The target is single-stranded DNA-binding protein from Clostridioides.

Target sequence: MRDTGINKIHIVGTLLDEFKYSNKFIINKLHDTKKCSEELFFENQIKIVTNNNGNIMNILINGKLLSKFGKGDKVNIYGQVRSRYIDDNNHKKMLFYIYVLDIYKSDNEKDTNIAELEGYITSDSIYKITNNNGAVYSNILKIHRYYKKTDYIPIVAWGINATTLSNLKEGTKLRIIGEFRNREYKTIKDNFKNTKMAYEVSIISIEKIQKNN

Starting minibinder sequence: DDDDDDDDDERQYKFALVLAALPFAYFYPDPGDIRVGGDSEPTEEALEILRKLIKDNKDSDLEEIAEAIVKNLGGKATNAQLVSLGIEFIRNR

Co-folded model of the target and the binder:
């Protein structure tokens, strides 16, 4: 029996739109989404401004939690960082989003973006010494949920944290504090430039390292 | 066993691995060795297929590239090799 991991995120930010019905999350997969397919889910984006640039994150909320929330509202959200593998017109996509567990309007709080995640790292890590930033590390953190669901969350670490993680074996249980963010990249499609997003949790600190026997 | 219910989970995992590797190579393009964990050296056969995929996906986004790699190479490479193939794709695009 696999154990569930920690998956918590606290966001304070500004809603970019009105909540709208999401059909991406009502499709029942054969083995893991039966109960979710009977509930109505709504999506939005939230802008979180920390430091000098904002991050725009996707949020997903059960309609039972909706009340008077709209475009431009500053909100306090507690939830989970989730991934979902979907088929969109015969093209595979990975959606990364915040699953909302609690939401309320903010009372002048500073924008916040703090995730606490605990799960298992893979053997398929990537590590590089950069020309001027020291070390960088990338991996997938596998976070198990009830009903045999797993989130596959990209994690990135820098400097001493990258070096520490680069020495860890597959199956190591890792608890981290980090920031859920995106980075833009450009593509050219049909002679037009398109902006696309890559998602990750950028590690702030490593809270626990545990070999799982 | 090919009838169990983690066929979509294995494909999802391979997609997630490649999709995480592509931004890494995109954002850190400077010369230098990247270290991929595990047994990560691709076969020459896999590299030949990759070269064709690069030509066929010159303007593709990272999700389209990840889909192409997993579809054409997922059964011909280990997971660590798939990560390396993703990095090679971006470096040689």
């Amino acid at each position: 029996m696999r154990d569930t991991g920690i998956n918590k995120i606290h966001i304070v930010g500004t809603l970019l739109d009105e909540f709208k019905y999401s059909n991406k999350f009502i499709i029942n997969k054969l083995h893991d989404t039966k109960k979710c397919s009977e509930e109505l889910f709504f999506e939005n984006q939230i802008k979180i401004v920390t430091n000098n640039n904002g991050n725009i994150m996707n949020i997903l909320i059960n309609g039972k939690l909706l009340s008077k929330f709209g475009k431009g509202d500053k909100v306090n959200i507690y939830g989970q960082v989730r991934s979902r593998y979907i088929d969109d017109n015969n093209h595979k996509k990975m959606l990364f989003y915040i699953y909302v567990l609690d939401i309320y309007k903010s009372d002048n709080e500073k924008d916040t973006n703090i995730a606490e995640l605990e799960g298992y790292i893979t053997s398929d890590s990537i590590y590089k010494i950069t020309n001027n930033n020291g070390a960088v590390y990338s991996n997938i953190l596998k976070i198990h949920r009830y009903y045999k669901k797993t989130d596959y969350i990209p994690i990135v670490a820098w400097g001493i944290n990258a070096t520490t993680l680069s020495n860890l074996k597959e199956g190591t249980k890792l608890r981290i504090i980090g920031e859920f963010r995106n980075r833009e990249y450009k593509t050219i499609k049909d002679n037009f430039k398109n902006t696309k997003m890559a998602y990750e949790v950028s590690i702030i600190s490593i809270e626990k390292i545990q070999k799982n026997n | 066993d090919d009838d169990d219910d983690d066929d979509d989970d294995e494909r999802q995992y391979k997609f997630a691995l490649v999709l995480a590797a592509l931004p890494f190579a995109y954002f850190y393009p400077d010369p230098g060795d990247i270290r991929v964990g595990g047994d990560s050296e691709p076969t020459e056969e896999a590299l030949e297929i990759l070269r064709k995929l690069i030509k066929d996906n010159k303007d593709s986004d990272l999700e389209e590239i990840a889909e192409a790699i997993v579809k054409n190479l997922g059964g011909k490479a280990t997971n660590a090799q798939l990560v390396s193939l993703g990095i090679e794709f971006i470096r040689n695009r």

Nothing was measured in the lab: every structure and every effect described here is a computed prediction.

## Trial 1: D5N, Y26Q, R35I

With D5N, Y26Q and R35I, the binder was predicted to bind far more weakly than the starting design, which remained the current lead. Binder Q26 still lay against target Y185 but lacked the tyrosine's hydrogen bond to the K186 backbone. Binder I35 kept its backbone pairing with target Y127 but lost the side-chain contacts with Y127 and S166. Position 5 had no lasting contact either way, so the missing ring at 26 or the branched hydrophobic residue at 35 was the likelier cause.

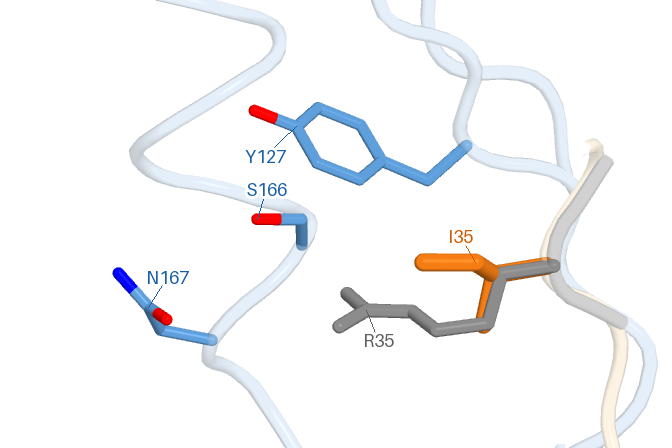
Binder R35I, with the old side chain in gray, the new one in orange, and target Y127, S166 and N167 in blue. The close-ups each come from a single predicted structure, whose polar contacts are dashed; the text counts only contacts that most of the models share.

## Trial 2: L17Y

The single substitution L17Y was expected to hurt greatly and was dropped. On the binder's first helix, the tyrosine kept leucine's contacts with target D124 and I140 and added a hydrogen bond to the D124 backbone. Farther away, binder Y26, D30 and L62 lost hydrogen bonds to the target. The long, rigid side chain may have fitted only by shifting the whole binder.

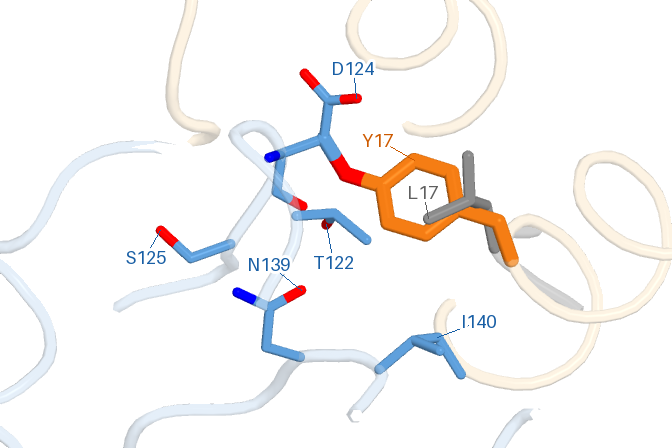
Binder L17Y beside target T122, D124 and I140.

## Trial 3: Q12F, F27W, V83W

Together, Q12F, F27W and V83W were predicted to be severely damaging, and none was kept. Each ring found new partners: binder F12 reached target S83, R84 and M94, binder W27 reached target A198, and binder W83 reached target D124. Yet binder Y26, R35 and E63 lost hydrogen bonds. The added bulk may have disturbed the overall fit, though no one substitution could be blamed.

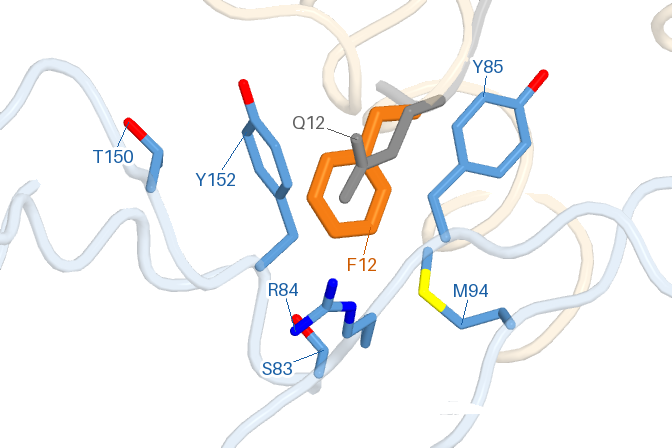
Binder Q12F among target S83, R84, Y85, M94 and Y152.

## Trial 4: F15Y

F15Y was predicted to be tolerated, with no gain, so the current lead kept phenylalanine. Both rings rested on target Y85, K92, K93 and M94. The tyrosine added a hydrogen bond to the target K92 backbone, while binder E63 lost its hold on target K93 and M94. These changes may have cancelled out.

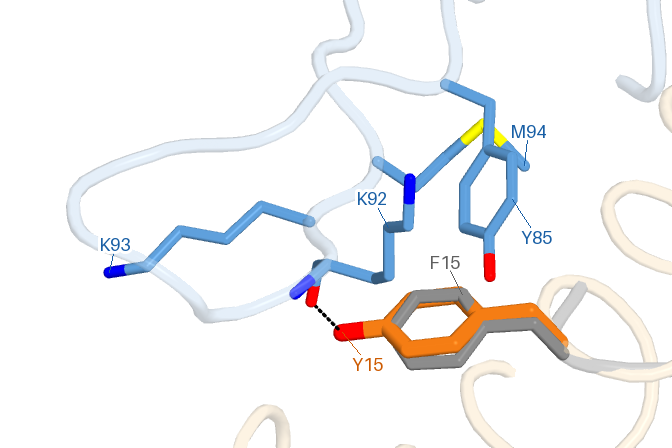
Binder F15Y against target Y85, K92, K93 and M94.

## Trial 5: A21M, Y28W, V83I

The combination of A21M, Y28W and V83I was expected to hurt and was set aside. In the loop after the binder's first helix, W28 still met target W158 but lost the hydrogen bonds to K128 and R183. Binder M21 settled against target I126, S138 and N139, while binder I83 touched target D124 in place of I126. Binder A80 and I87 also lost contacts, so a looser loop or a displaced fourth helix could explain the result.

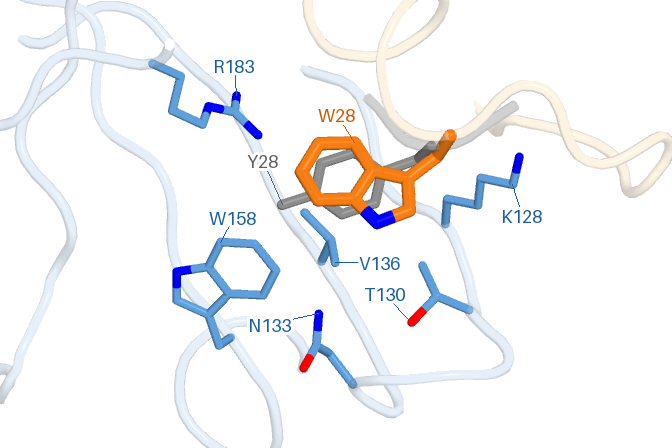
Binder Y28W near target K128, T130, W158 and R183.

## Trial 6: D5S, F15L, A16L

A design carrying D5S, F15L and A16L was predicted to bind much more weakly and went no further. Binder position 5 again made no stable contact, and L15 lost phenylalanine's contact with target K92. Where binder A16 had met only target Y152, leucine also pressed on M94, F96, I140 and P154. Crowding beneath the helix was a plausible cause, although A16L was not tested alone.

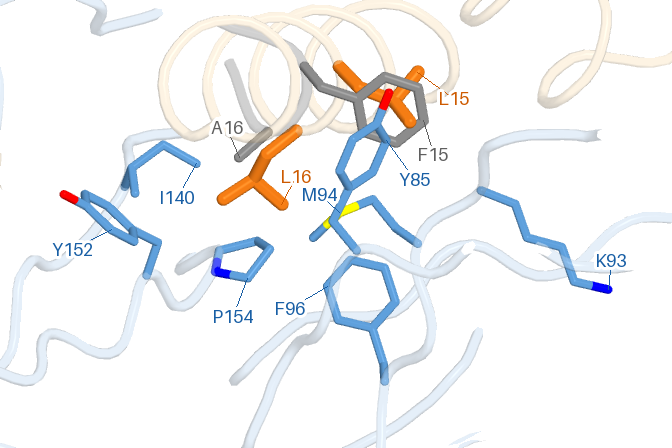
Binder F15L and A16L with target Y85, M94, F96, I140, Y152 and P154.

## Trial 7: P23Q

P23Q was predicted to be advantageous, and this design became the current lead. Glutamine lay against target A198, as proline had. Binder F27 gained contacts with target Y185 and A198, and binder Q12 with target M94, although binder E67 lost its hydrogen bond to target H91. Proline cannot donate a helical backbone hydrogen bond, so replacing it may have let the first helix sit better.

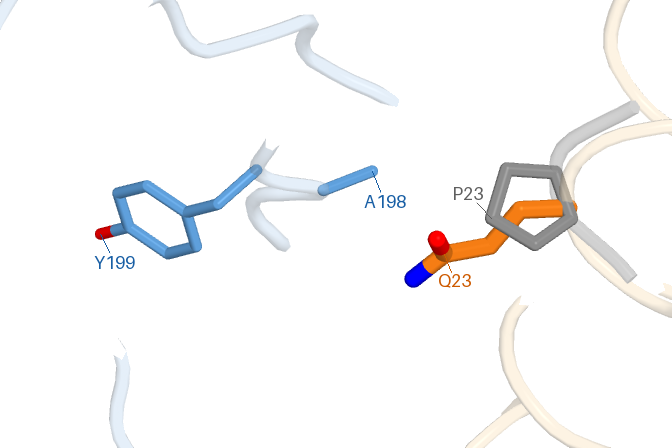
Binder P23Q next to target A198 and Y199.

## Trial 8: Q12M, F15M, Q23F

Adding Q12M, F15M and Q23F left predicted binding about the same, and the current lead stood. Binder M12 added target R84 to its partners, and binder F23 added target Y185. Binder M15 held on to target Y85 and M94 but no longer reached K92 or K93. Those lysine contacts may be dispensable, or the other gains may have offset their loss.

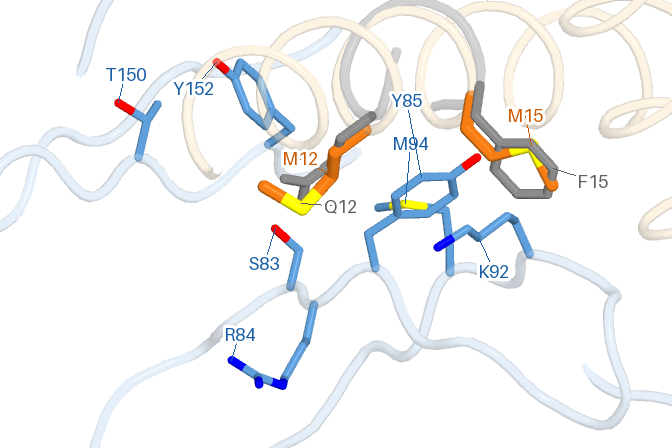
Binder Q12M and F15M near target R84, Y85, K92, M94 and Y152.

## Trial 9: A20F, Y28F, D30Q

A20F, Y28F and D30Q were expected neither to help nor to hurt, and were not adopted. Binder A20 had only grazed target I140, whereas phenylalanine covered S138, N139 and I140. Binder F28 lost the hydrogen bond to target R183, and binder Q30 lost the salt bridge to target K128, but both kept their backbone hydrogen bonds to that lysine. The loop may depend more on its backbone than on those polar groups, unless binder F20 compensated.

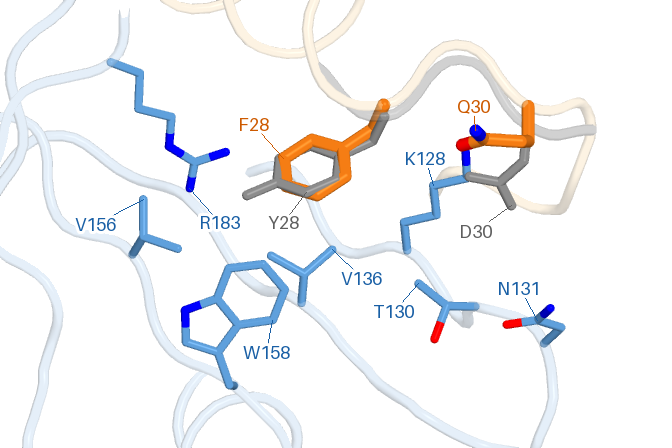
Binder Y28F and D30Q with target K128, N131, V136, W158 and R183.

## Trial 10: D9M, A21L, G37S

The set D9M, A21L and G37S was predicted to be highly damaging and was discarded. Binder M9 stayed at the fringe of the interface, and binder L21 moved onto target I126. Binder S37 exchanged glycine's backbone pairing with target S125 for other hydrogen bonds to S123 and S125. As in trial 5, a larger residue at binder position 21 coincided with lost contacts at A80 and I87. Either crowding there or the loss of glycine's flexibility may have been responsible.

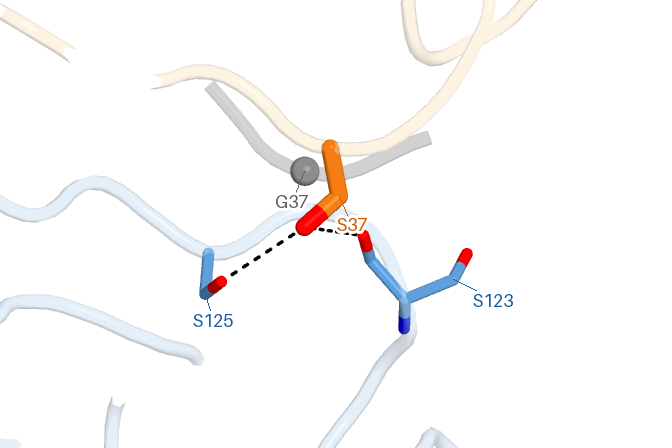
Binder G37S beside target S123 and S125.

## Trial 11: D8E, L17H, L19A

With D8E, L17H and L19A, predicted binding hardly changed, so the current lead stayed in place. Binder E8 formed a salt bridge with target K92, and shortening binder L19 removed only a glancing contact with target M94. Binder H17 lay against target D124 and I140 and hydrogen-bonded to T122. Histidine is smaller than tyrosine, which may explain the contrast with trial 2.

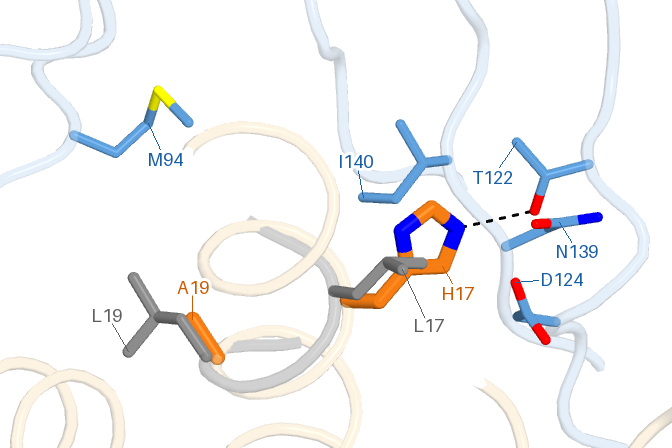
Binder L17H and L19A near target M94, T122, D124 and I140.

## Trial 12: A21E, F24W, E67D

After A21E, F24W and E67D, the binder was predicted to bind more weakly, and all three were dropped. Binder E21 gained a salt bridge to target K128 and a hydrogen bond to S138. However, binder W24 lost phenylalanine's contacts with target I126 and S138, and the shorter binder D67 lost the hydrogen bonds to target H91 and K92. These losses may have outweighed the new polar contacts, or the extra size at position 21 may itself have been costly.

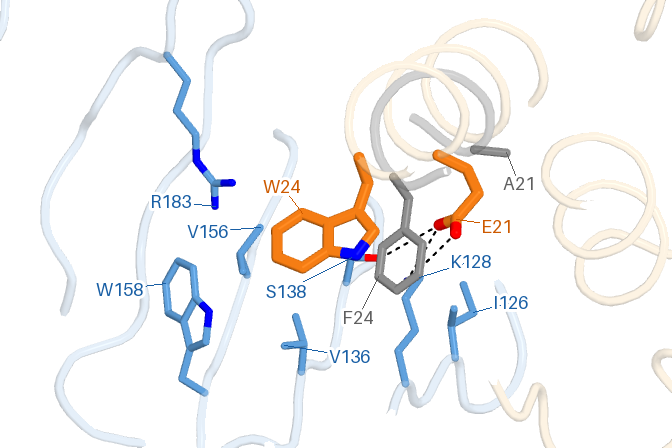
Binder F24W and A21E among target I126, K128, V136 and S138.

## Trial 13: Q12A, E63M, I87L

Q12A, E63M and I87L gave a design predicted to bind more tightly, and they joined P23Q in the current lead. Binder A12 still touched target Y85 and Y152, though no longer M94, and binder L87 kept the contact with target I126. On the binder's third helix, M63 replaced a hydrogen bond to the target M94 backbone with packing against that residue. Binder A16 gained target M94 and I140, and binder L19 gained target F96. A closer hydrophobic fit was a reasonable explanation, but the credit belonged to the set.

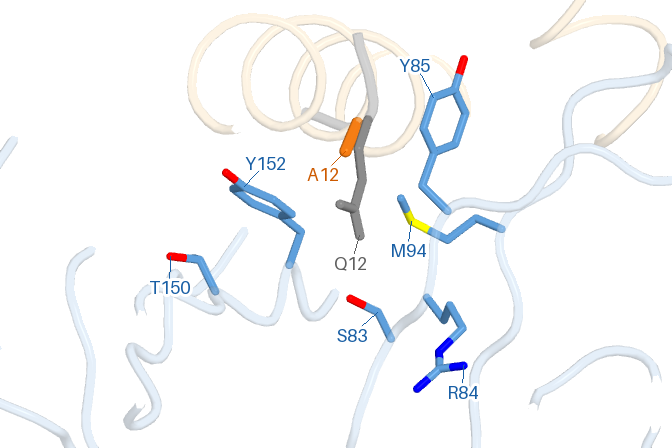
Binder Q12A near target Y85, M94 and Y152.

## Trial 14: A12Q, D33E, R35E

A12Q, D33E and R35E were predicted to be tolerated without benefit and were not carried forward. Restoring binder Q12 brought back its contact with target M94. On the binder's strand, E33 and E35 kept their backbone pairing with target I129 and Y127, although the hydrogen bond to target S166 disappeared. Barring compensation, this suggested that alanine at position 12 was not essential to the previous gain.

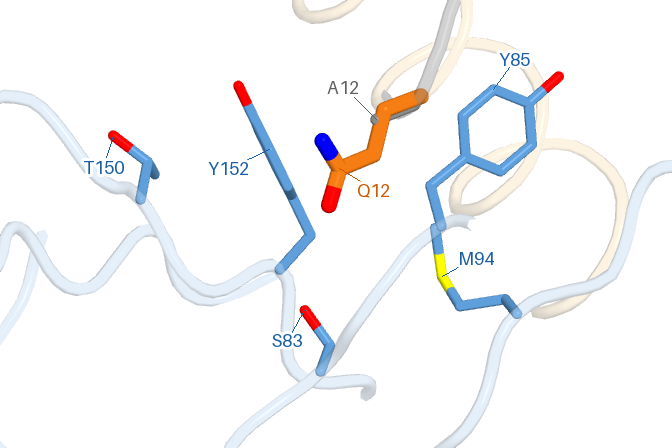
Binder A12Q beside target Y85, M94 and Y152.

## Trial 15: R35K

On its own, R35K was expected to make little difference, and the current lead kept arginine. Lysine preserved the backbone pairing with target Y127 and lost the hydrogen bond to S166, while binder D2 gained a salt bridge to target K149. Together with trial 14, this implied that the bond to target S166 contributed little.

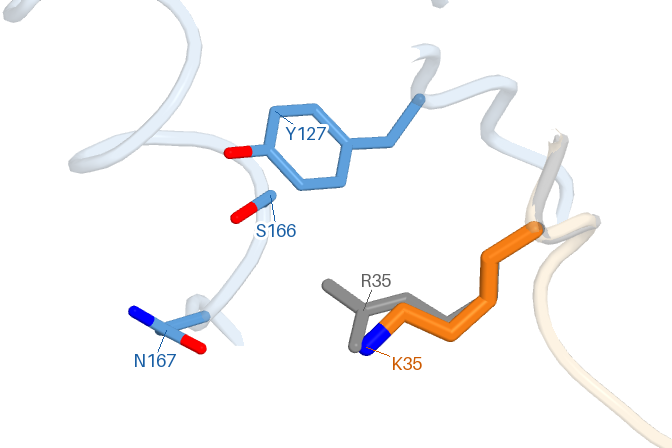
Binder R35K with target Y127, S166 and N167.

## Trial 16: G32I, D33L, D61W

G32I, D33L and D61W were expected to hurt badly and were rejected. On the binder's strand, I32 spread over target I129, T130 and N131, and binder L33 added side-chain contact with target I129. Binder W61 lay against target Y185, T187 and K196 but lost aspartate's salt bridge to K196. Binder Y13 and A16 also lost contacts. The missing charge, the loss of glycine or the extra bulk could each have contributed.

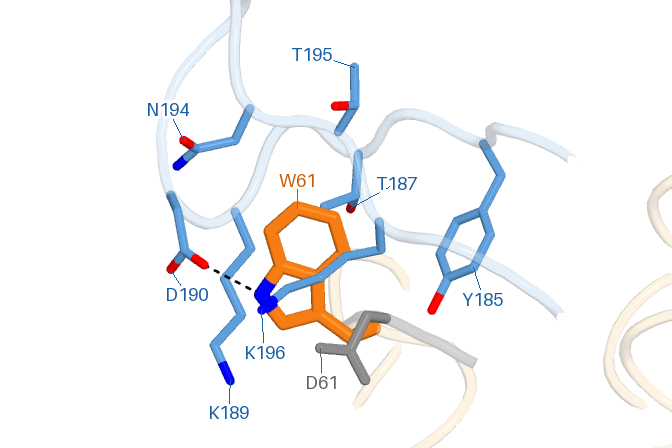
Binder D61W near target Y185, T187 and K196.

## The final design and what the predictions favor

The best design was the one from trial 13, carrying Q12A, P23Q, E63M and I87L. It was predicted to bind far more tightly than the start, and its interface was modelled with confidence.

Final sequence: DDDDDDDDDERAYKFALVLAALQFAYFYPDPGDIRVGGDSEPTEEALEILRKLIKDNKDSDLMEIAEAIVKNLGGKATNAQLVSLGLEFIRNR

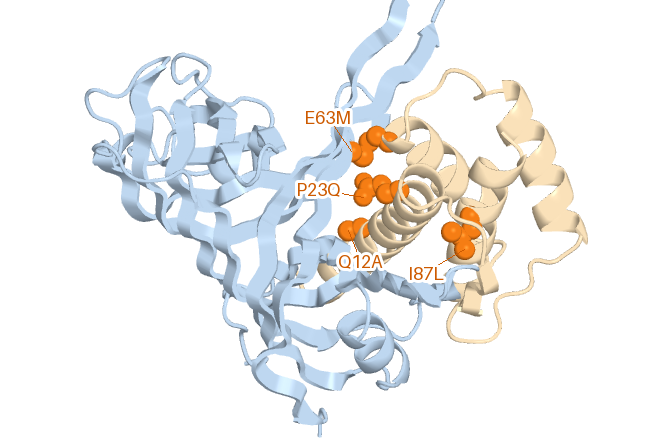
The final complex, with the target in pale blue, the binder in pale orange, and side chains that differ from the start as orange spheres.

The predictions favored a closely seated first helix. Binder Y13 hydrogen-bonded to target T122 and D124, binder F15 covered target Y85 and M94, binder F24 lay on target I126 and V136, and binder Y26 and F27 met target Y185. Between these rings, the better designs kept alanine at 16 and 21, and glutamine in place of proline at 23 was the only gain traced to one substitution. Position 15 accepted tyrosine. Alongside other substitutions, it also accepted methionine, position 17 accepted histidine, and positions 20 and 23 accepted phenylalanine.

Beyond that helix, the predictions favored tyrosine or phenylalanine at binder position 28, against target W158, and backbone pairing from binder positions 33, 35 and 37 to target I129, Y127 and S125. Long side chains of either charge suited position 35. The best design also had glycine at 32 and 37, acidic D61 and E67 facing target K196 and H91, and hydrophobic M63 and L87 on target M94 and I126.

The main thing to avoid was bulk where the fit was already close. Tyrosine at binder position 17 was the clearest case. Larger residues at 16 or 21, and tryptophan at 24, 27, 28, 61 or 83, appeared only in combinations predicted to be damaging, so each remained a suspect. New local contacts often came with losses elsewhere, and the predictions favored keeping the whole interface seated.